# A nanobody against a Photobacterium DUF3316 protein: interface review

The target was a DUF3316 domain-containing protein from Photobacterium, possibly a single domain of it. All structures and effects on binding described here were computed, and none was tested in the laboratory.

Target sequence: MMIKLLSAVVLAGMSLSVQAFSWTSYQDTRHFTAAAGSDKAQVTQQGVSLSKTIQTATPRQLKRSLGIYDHGLRSRSVNVSQTQLVVQEFFTQSGTPQYQAIVKVSYNYDVQNRSRD

Starting nanobody: QVQLVESGGGLVQAGDSLRLSCAASGRDFSNHAMGWFRQALGKEREFVAVIGAFGVSTYYTDSVKGRFTISRDNAKNTVYLQMNSLKPEDTAVYYCARSALPIIPKPVEEDDFDYWGQGTQVTVSS

Backbone model:
């Protein structure tokens, strides 16, 4: 966790308030799982497409998709640092292979700390 | 450039089933969450069901749970709402909606959806 402080300097002929506030930075991961399929290449491509969609999402879209509810969230601070694609193989009772794509999203966001004396 | 066209509405008796379809145009259909909303006469539009990209997760409003099933066919760029055990309270215009998001977490909000169809009327008589 990292806390950042911001300050502004008063300039001659203008008045700017000097304010200090801080953020706590969070890093986390979340997994998204697509439906299973019998065609490995198709399932893999679906995972790639989902990963690209997440990587190109806006901070607002990411906030919603990742379920970030923290009070004081700096919405524009939400960003994806990487995505990881895992394609799992498993077998049905008939012995037929099935595949499932898992997209692991690593992301960061800042939450403004509440005021303290 | 995204168009959504609902079909399958109609007049039915209580207890009947209907299947709504929503044909989507535009690229990258599979990457987007799709939803169904409904608006009864004189009421605000309300959430019914949502399905994530590539069929990732489904979620339903409580009043339709166990009766309605959302599904999608990405090869046909189509999302479906299978409505079983229909009640007069289900009477509404049903709207298909598309999100820029691949997954919509709870609670689902109208503002999560960027594109809307013109709606299809479902009327359930007692």
């Amino acid at each position: 966790m990292m806390i950042k402080l911001l300050s502004a300097v008063v300039l001659a002929g203008m008045s700017l308030s000097v304010q200090a506030f801080s953020w706590t930075s969070y890093q986390d991961t979340r997994h998204f799982t697509a439906a299973a399929g019998s065609d490995k290449a198709q399932v893999t491509q679906q995972g790639v497409s989902l990963s690209k969609t997440i990587q190109t999402a806006t901070p607002r879209q990411l906030k919603r998709s990742l379920g970030i509810y923290d009070h004081g969230l700096r919405s524009r601070s939400v960003n994806v640092s990487q995505t990881q694609l895992v394609v799992q193989e498993f077998f049905t009772q008939s012995g037929t292979p099935q595949y499932q794509a898992i997209v692991k999203v690593s992301y960061n966001y800042d939450v403004q700390n509440r005021s303290r004396d | 450039q995204v168009q959504l066209v609902e079909s399958g509405g109609g007049l039915v008796q209580a207890g009947d089933s209907l299947r709504l379809s929503c044909a989507a145009s535009g690229r990258d259909f599979s990457n987007h969450a799709m939803g169904w909303f409904r608006q009864a006469l004189g009421k605000e539009r309300e959430f019914v069901a949502v399905i994530g990209a590539f069929g990732v997760s489904t979620y339903y409003t409580d009043s339709v749970k166990g009766r309605f099933t959302i599904s999608r066919d990405n090869a046909k760029n189509t999302v479906y709402l299978q409505m079983n055990s229909l009640k007069p309270e289900d009477t509404a215009v049903y709207y298909c909606a598309r999100s820029a998001l691949p997954i919509i977490p709870k609670p689902v909000e109208e503002d999560d959806f960027d594109y809307w169809g013109q709606g299809t009327q479902v009327t359930v008589s007692s």

Residues are numbered sequentially along each chain, without an antibody numbering scheme. All mutations are in the binder.

The starting design sat mainly against the target's helical segments, from Q46 to S65. In CDR1, N31 lay against target S49 and hydrogen-bonded to target T53. In CDR2, F54 covered target Q46, S49 and L50. CDR3 supplied the rest: L101 met target Q61 and R64, P102 rested on target L50 and T53, and I103 touched F32 on a target strand while making a backbone hydrogen bond with target S65. Further backbone hydrogen bonds joined binder P105 and P107 to target R64, and binder K106 to target Y69. Binder D112 formed a salt bridge with the same R64.

## The CDRs along the target helices

The first variant combined P102R, I103M and D112Y, and was predicted to destabilize the complex severely. It had no reliable placement on the target, so its contacts were unknown. Plausibly, a long, charged arginine fitted poorly where proline had met target L50, and tyrosine could not replace the negative charge facing target R64. The starting sequence remained the working design.

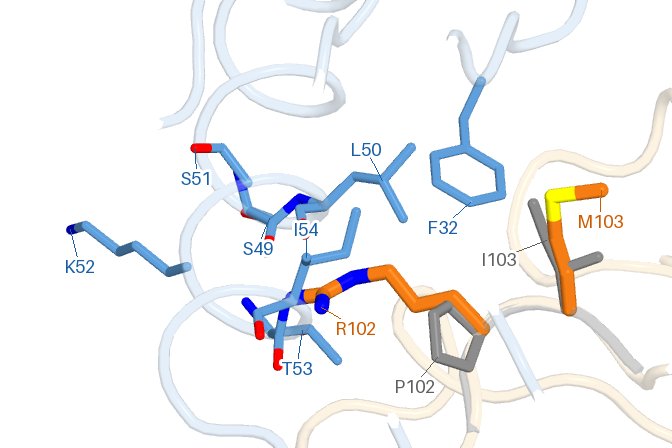
P102R and I103M are laid onto the earlier pose near target F32, L50 and T53, with old side chains in gray, new ones in orange and target residues in blue. Throughout, dashed lines are the polar contacts of just the one model drawn; only those that persist from model to model count as bonds in the text.

S57N, tried alone, was predicted to destabilize the complex. The serine had made no persistent contact with the target, and the variant's position was uncertain, so the contacts did not explain the loss.

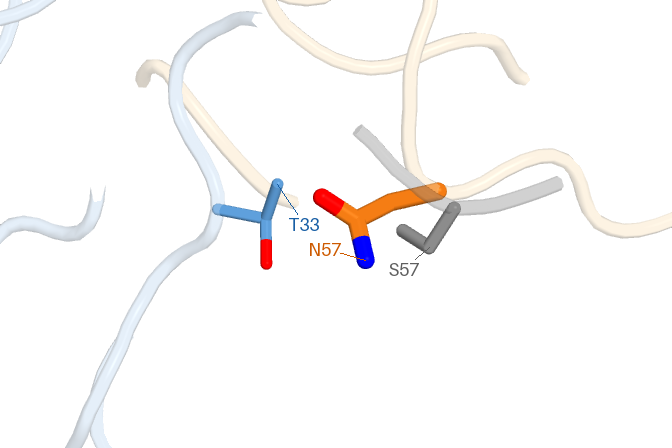
Binder S57N is shown with target T33.

For N31Y, F54Q and I103Q together, the prediction was strong destabilization, with no dependable binding geometry. The glutamines put polar amides where hydrophobic side chains had met target L50 and F32, while tyrosine replaced a small hydrogen-bonding partner of target T53 with a bulky ring. Any of these could have contributed.

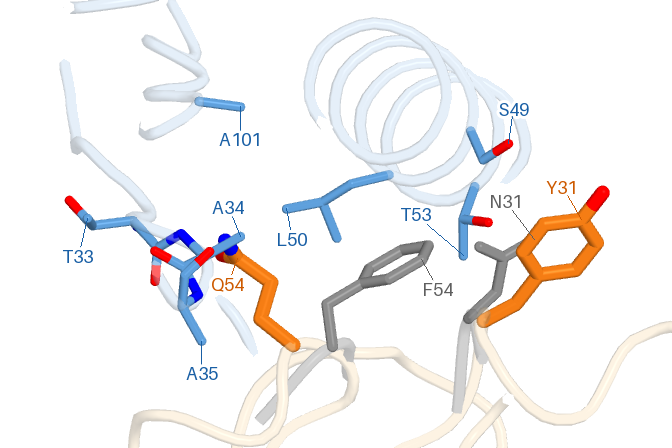
N31Y and F54Q are superimposed on the earlier pose beside target S49, L50 and T53.

A53M, F54T and D112Y were also predicted to destabilize the complex greatly. The original alanine had only grazed target L50, and the model was too uncertain to show whether methionine could fit there. Threonine offered much less surface than phenylalanine to the target helix, and the charge pairing with target R64 was again removed.

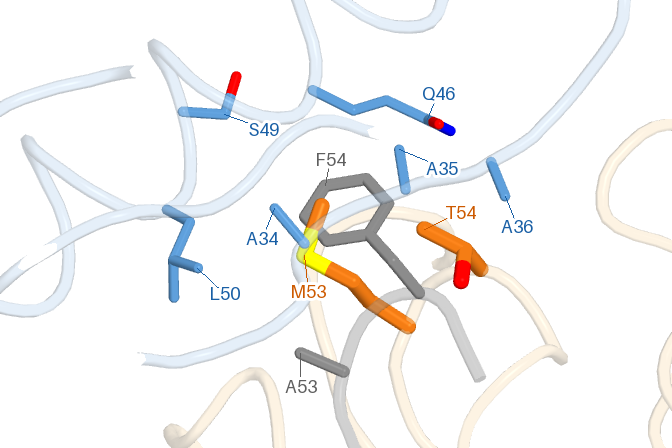
F54T and A53M appear near target A34, A35, Q46, S49 and L50.

Combining F54Y, V56G and L101W gave a predicted destabilization. No clear arrangement emerged. Tyrosine kept the aromatic ring at position 54 but added a hydroxyl, and tryptophan demanded more room where leucine had met target Q61 and R64. Binder V56 had only brushed target T33 and A34, although glycine there might have loosened CDR2.

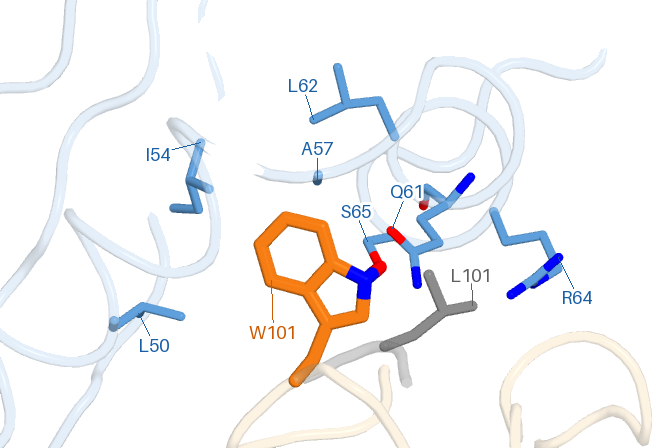
L101W is shown among target I54, A57, Q61, L62, R64 and S65.

The variant carrying N31H, F54L and V56G was likewise expected to destabilize the complex, and could not be placed with confidence. Histidine may have disturbed the hydrogen bond to target T53, and leucine may have covered the helix less fully than phenylalanine. V56G was shared with the previous variant but was not tested alone. The working design was still the starting sequence.

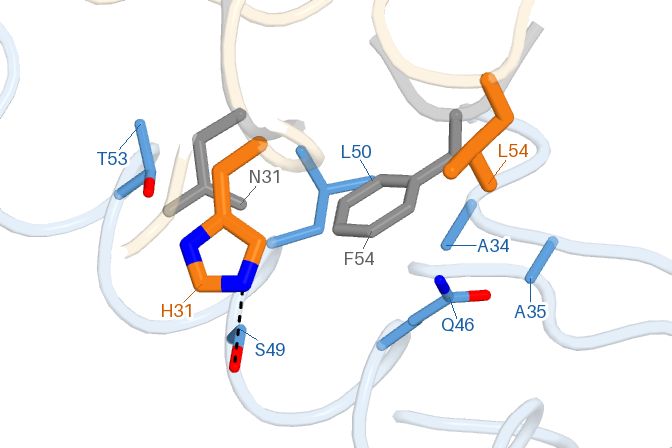
F54L and N31H are drawn with target Q46, S49, L50 and T53.

## The strand at target F32 and T33

A53Q, I103L and P107N together were predicted to stabilize the complex, and all three entered the working design. Where alanine had scarcely reached target L50, binder Q53 hydrogen-bonded to the backbone of target T33. A long side chain ending in an amide is well suited to reaching a strand's exposed backbone. Binder L103 kept the contact with target F32 but lost the backbone hydrogen bond to target S65, and binder N107 preserved the backbone bond to target R64.

The nanobody also shifted. Its F54 left target Q46, while its R27 gained a backbone hydrogen bond with that residue. Binder N31 now bonded to the backbone of target Q46 and lay against target L50. The benefit may have come from the new strand contact, the altered seating or both, and could not be assigned to one mutation.

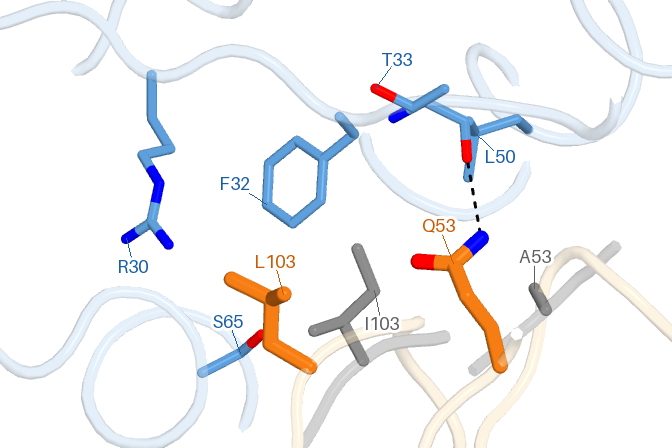
I103L and A53Q are shown with target R30, F32, T33, L50 and S65.

## The helical face around target Q61 and R64

Introducing A100Q, L101N and E109Q was predicted to destabilize the complex sharply, and left the binding geometry unresolved. In the working design, binder A100 touched target Q61, and binder L101 nestled among target T53, I54, A57, Q61, L62 and S65. Binder E109 formed salt bridges with target R60 and R64. Asparagine probably suited the leucine's partly hydrophobic site poorly, and glutamine kept the shape of E109 without its charge.

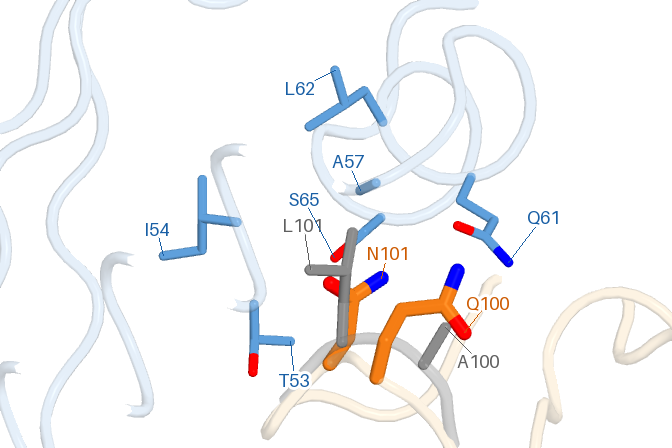
L101N and A100Q are overlaid on the earlier pose with target T53, I54, A57, Q61, L62 and S65.

A large destabilization was also predicted for R27S, D112Y and D114K. Before mutation, binder R27 had its backbone bond with target Q46, D112 paired with target R64, and D114 hydrogen-bonded to target Q61. The new contacts could not be established, but removing acidic groups and adding a lysine likely made CDR3 a poorer match for this arginine-bearing helix.

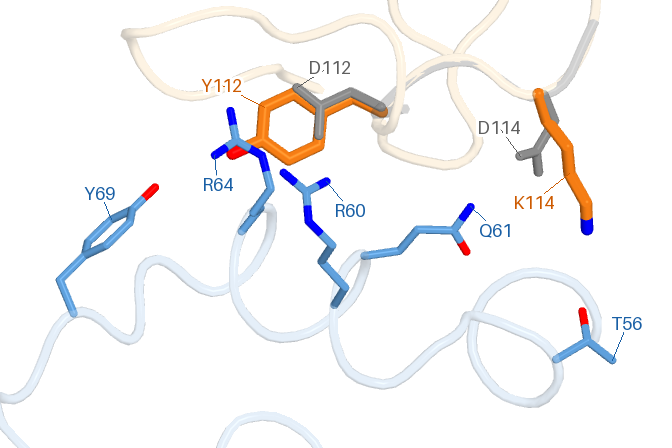
D112Y and D114K are placed on the earlier pose near target R60, Q61, R64 and Y69.

## CDR1 and CDR3 around target L50

With Q53N, P102I and P105G, the complex was predicted to be greatly destabilized, and no trustworthy placement was found. The shorter asparagine might not have reached the backbone of target T33. Binder P102 had rested on target F32 and L50, and binder P105 on target R64. Because proline restricts the backbone, replacing both could have cost CDR3 its shape as well as its packing.

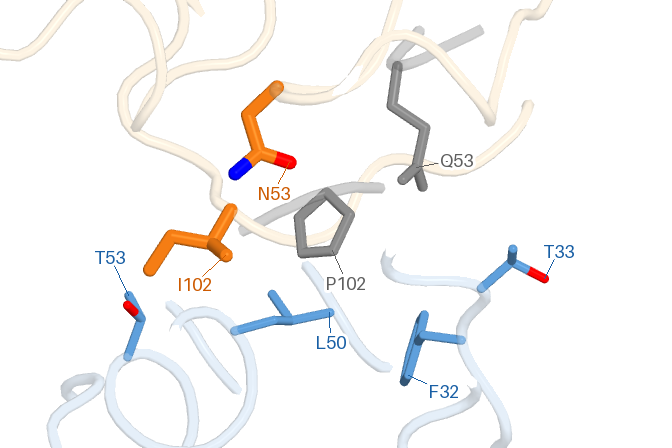
P102I and Q53N appear beside target F32, T33, L50 and T53.

S30R, P102S and D112T were predicted to destabilize the complex heavily. Here the nanobody adopted a different orientation. Binder S102 lay against target R64 and S65, away from the proline's site on target F32 and L50, and binder T112 had no lasting contact to replace the salt bridge. Binder R30 found no steady partner either, where serine had lightly touched target A35 and Q46. The CDR3 mutations removed the more substantial contacts and so seemed the likelier cause.

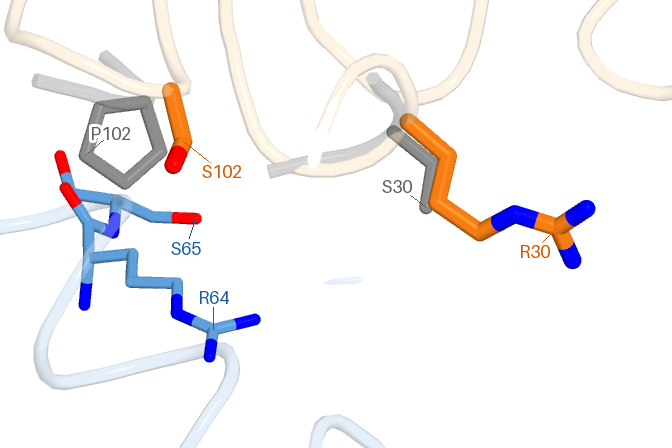
P102S and S30R are shown with target R64 and S65, with the old binder laid onto the new pose.

The combination of R27Q, N31L and E109Y led to severe predicted destabilization, without a well-defined interface. Leucine could not reproduce the asparagine's side-chain hydrogen bond to the backbone of target Q46, and tyrosine could not form salt bridges with target R60 and R64. The effect of R27Q was harder to judge, since a backbone bond need not depend on the side chain.

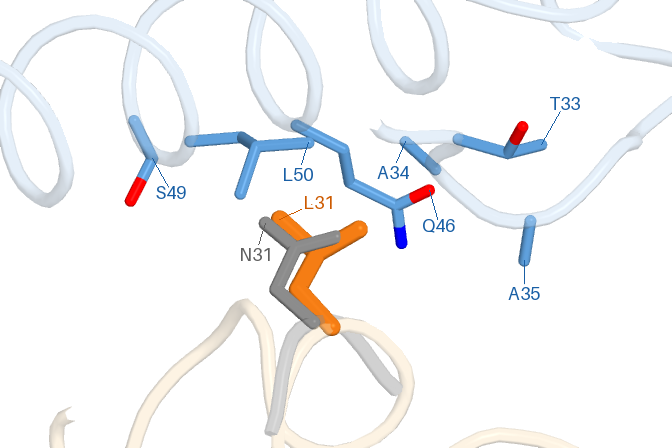
N31L is superimposed on the earlier pose near target A35, Q46, S49 and L50.

N31R, P102L and L103F were predicted to destabilize the complex by a wide margin too. Each enlarged a side chain in contact with target L50 or F32. Crowding was a reasonable explanation, though the variant's placement was too uncertain to confirm it. The working design still carried only A53Q, I103L and P107N.

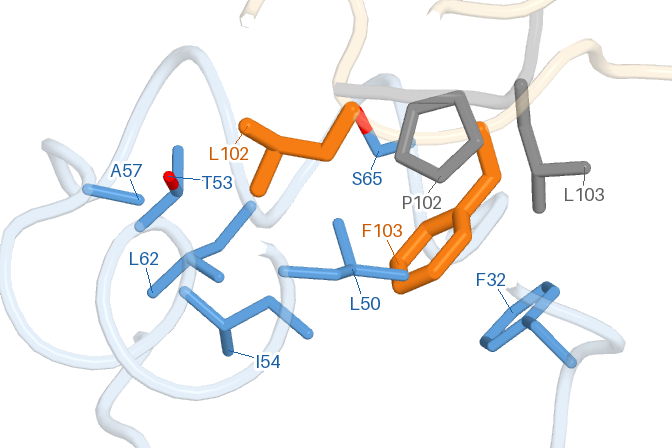
P102L and L103F are drawn among target F32, L50, T53, I54, L62 and S65.

## CDR2 beside binder Q53

G52S, on its own, was predicted to stabilize the complex and joined the working design. Neither glycine nor serine made a sustained contact with the target, but binder L103 regained the backbone hydrogen bond to target S65. The effect therefore appeared indirect. Serine allows fewer backbone conformations than glycine and may have steadied CDR2 or its fit against CDR3.

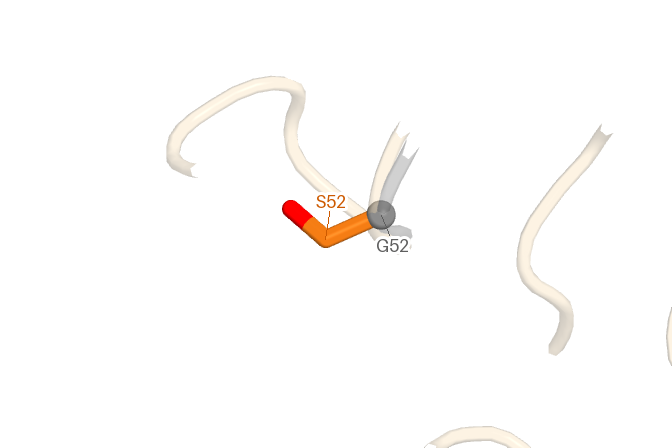
G52S is shown with no target residue close enough to be drawn.

## CDR3 around target S65

Adding L101F, P105I and E109Y was predicted to destabilize the complex strongly. Binder F101 touched only target Q61, giving up the leucine's broad site. Binder I105 met target S65 as well as R64, while binder Y109 merely grazed R64 and the glutamate's salt bridges disappeared. The nanobody shifted, bringing its F54 onto target Q46 and its V56 onto target T33 and A35, but CDR1 lost its hydrogen bonds with target Q46 and its packing against target L50. The added CDR2 contacts apparently did not compensate.

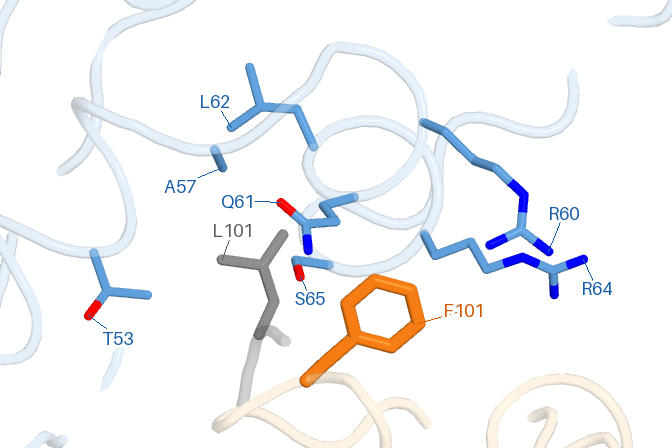
L101F appears with target T53, A57, R60, Q61, L62, R64 and S65.

For S30F, H32S and L103N, the prediction was again a large destabilization. Binder F30 made fuller contact with target Q46 than serine had, and binder S32 lost the histidine's slight touch on target T53. Binder N103 stayed against target F32 and hydrogen-bonded to both the backbone and side chain of target S65. Elsewhere, binder D111 and D112 gained a backbone hydrogen bond and a salt bridge, respectively, with target R60, and binder D114 bonded to target Q61. However, binder R27, A100 and L101 lost their respective contacts with target Q46, Q61 and T53. The new polar interactions may not have repaid these losses or the cost of burying an amide beside an aromatic ring.

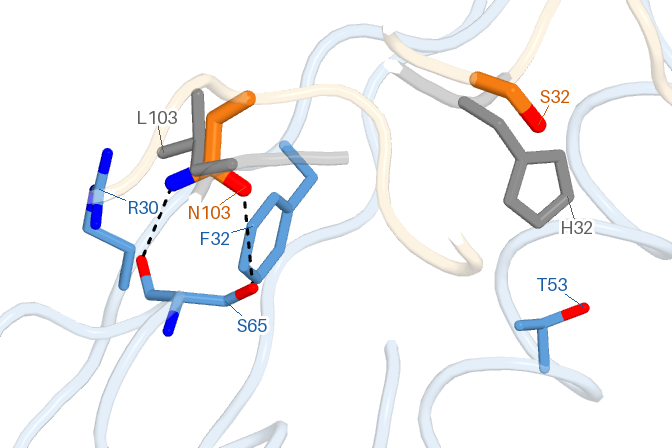
L103N and H32S are shown near target R30, F32, T53 and S65.

## The interface as a whole

The best design carried G52S, A53Q, I103L and P107N. Together these were predicted to stabilize the complex greatly relative to the start, although the modeled interface was only moderately confident.

Final nanobody: QVQLVESGGGLVQAGDSLRLSCAASGRDFSNHAMGWFRQALGKEREFVAVISQFGVSTYYTDSVKGRFTISRDNAKNTVYLQMNSLKPEDTAVYYCARSALPLIPKNVEEDDFDYWGQGTQVTVSS

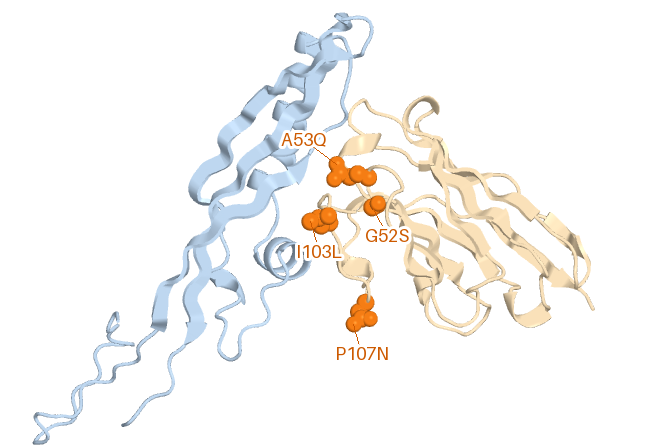
The whole final complex is shown with the target in pale blue, the binder in pale orange and the side chains that differ from the start as orange spheres.

The predictions favored a CDR3 with modestly sized hydrophobic side chains: L101 in the helical site around target I54, A57 and L62, P102 against target F32 and L50, and L103 on F32. They also favored acidic residues at binder 109 and 112, the former facing target R60 and both facing target R64. That arginine was further held by packing from binder P105 and a backbone bond with binder N107.

Outside CDR3, the preferred design used amides to reach the target backbone, with binder N31 at target Q46 and binder Q53 at target T33. The aromatic binder F54 ended up over target T33, A34 and A35. Serine was favored over glycine at binder 52, the only gain traced to a single mutation.

The predictions argued against removing the CDR3 acids, replacing the prolines at binder 102 and 105, putting polar or aromatic side chains at 101 or 103, and substituting N31 or F54. These cautions came from combined mutations, so each position's share remained uncertain. S57N, unfavorable by itself, suggested that even binder positions without a steady target contact deserve care.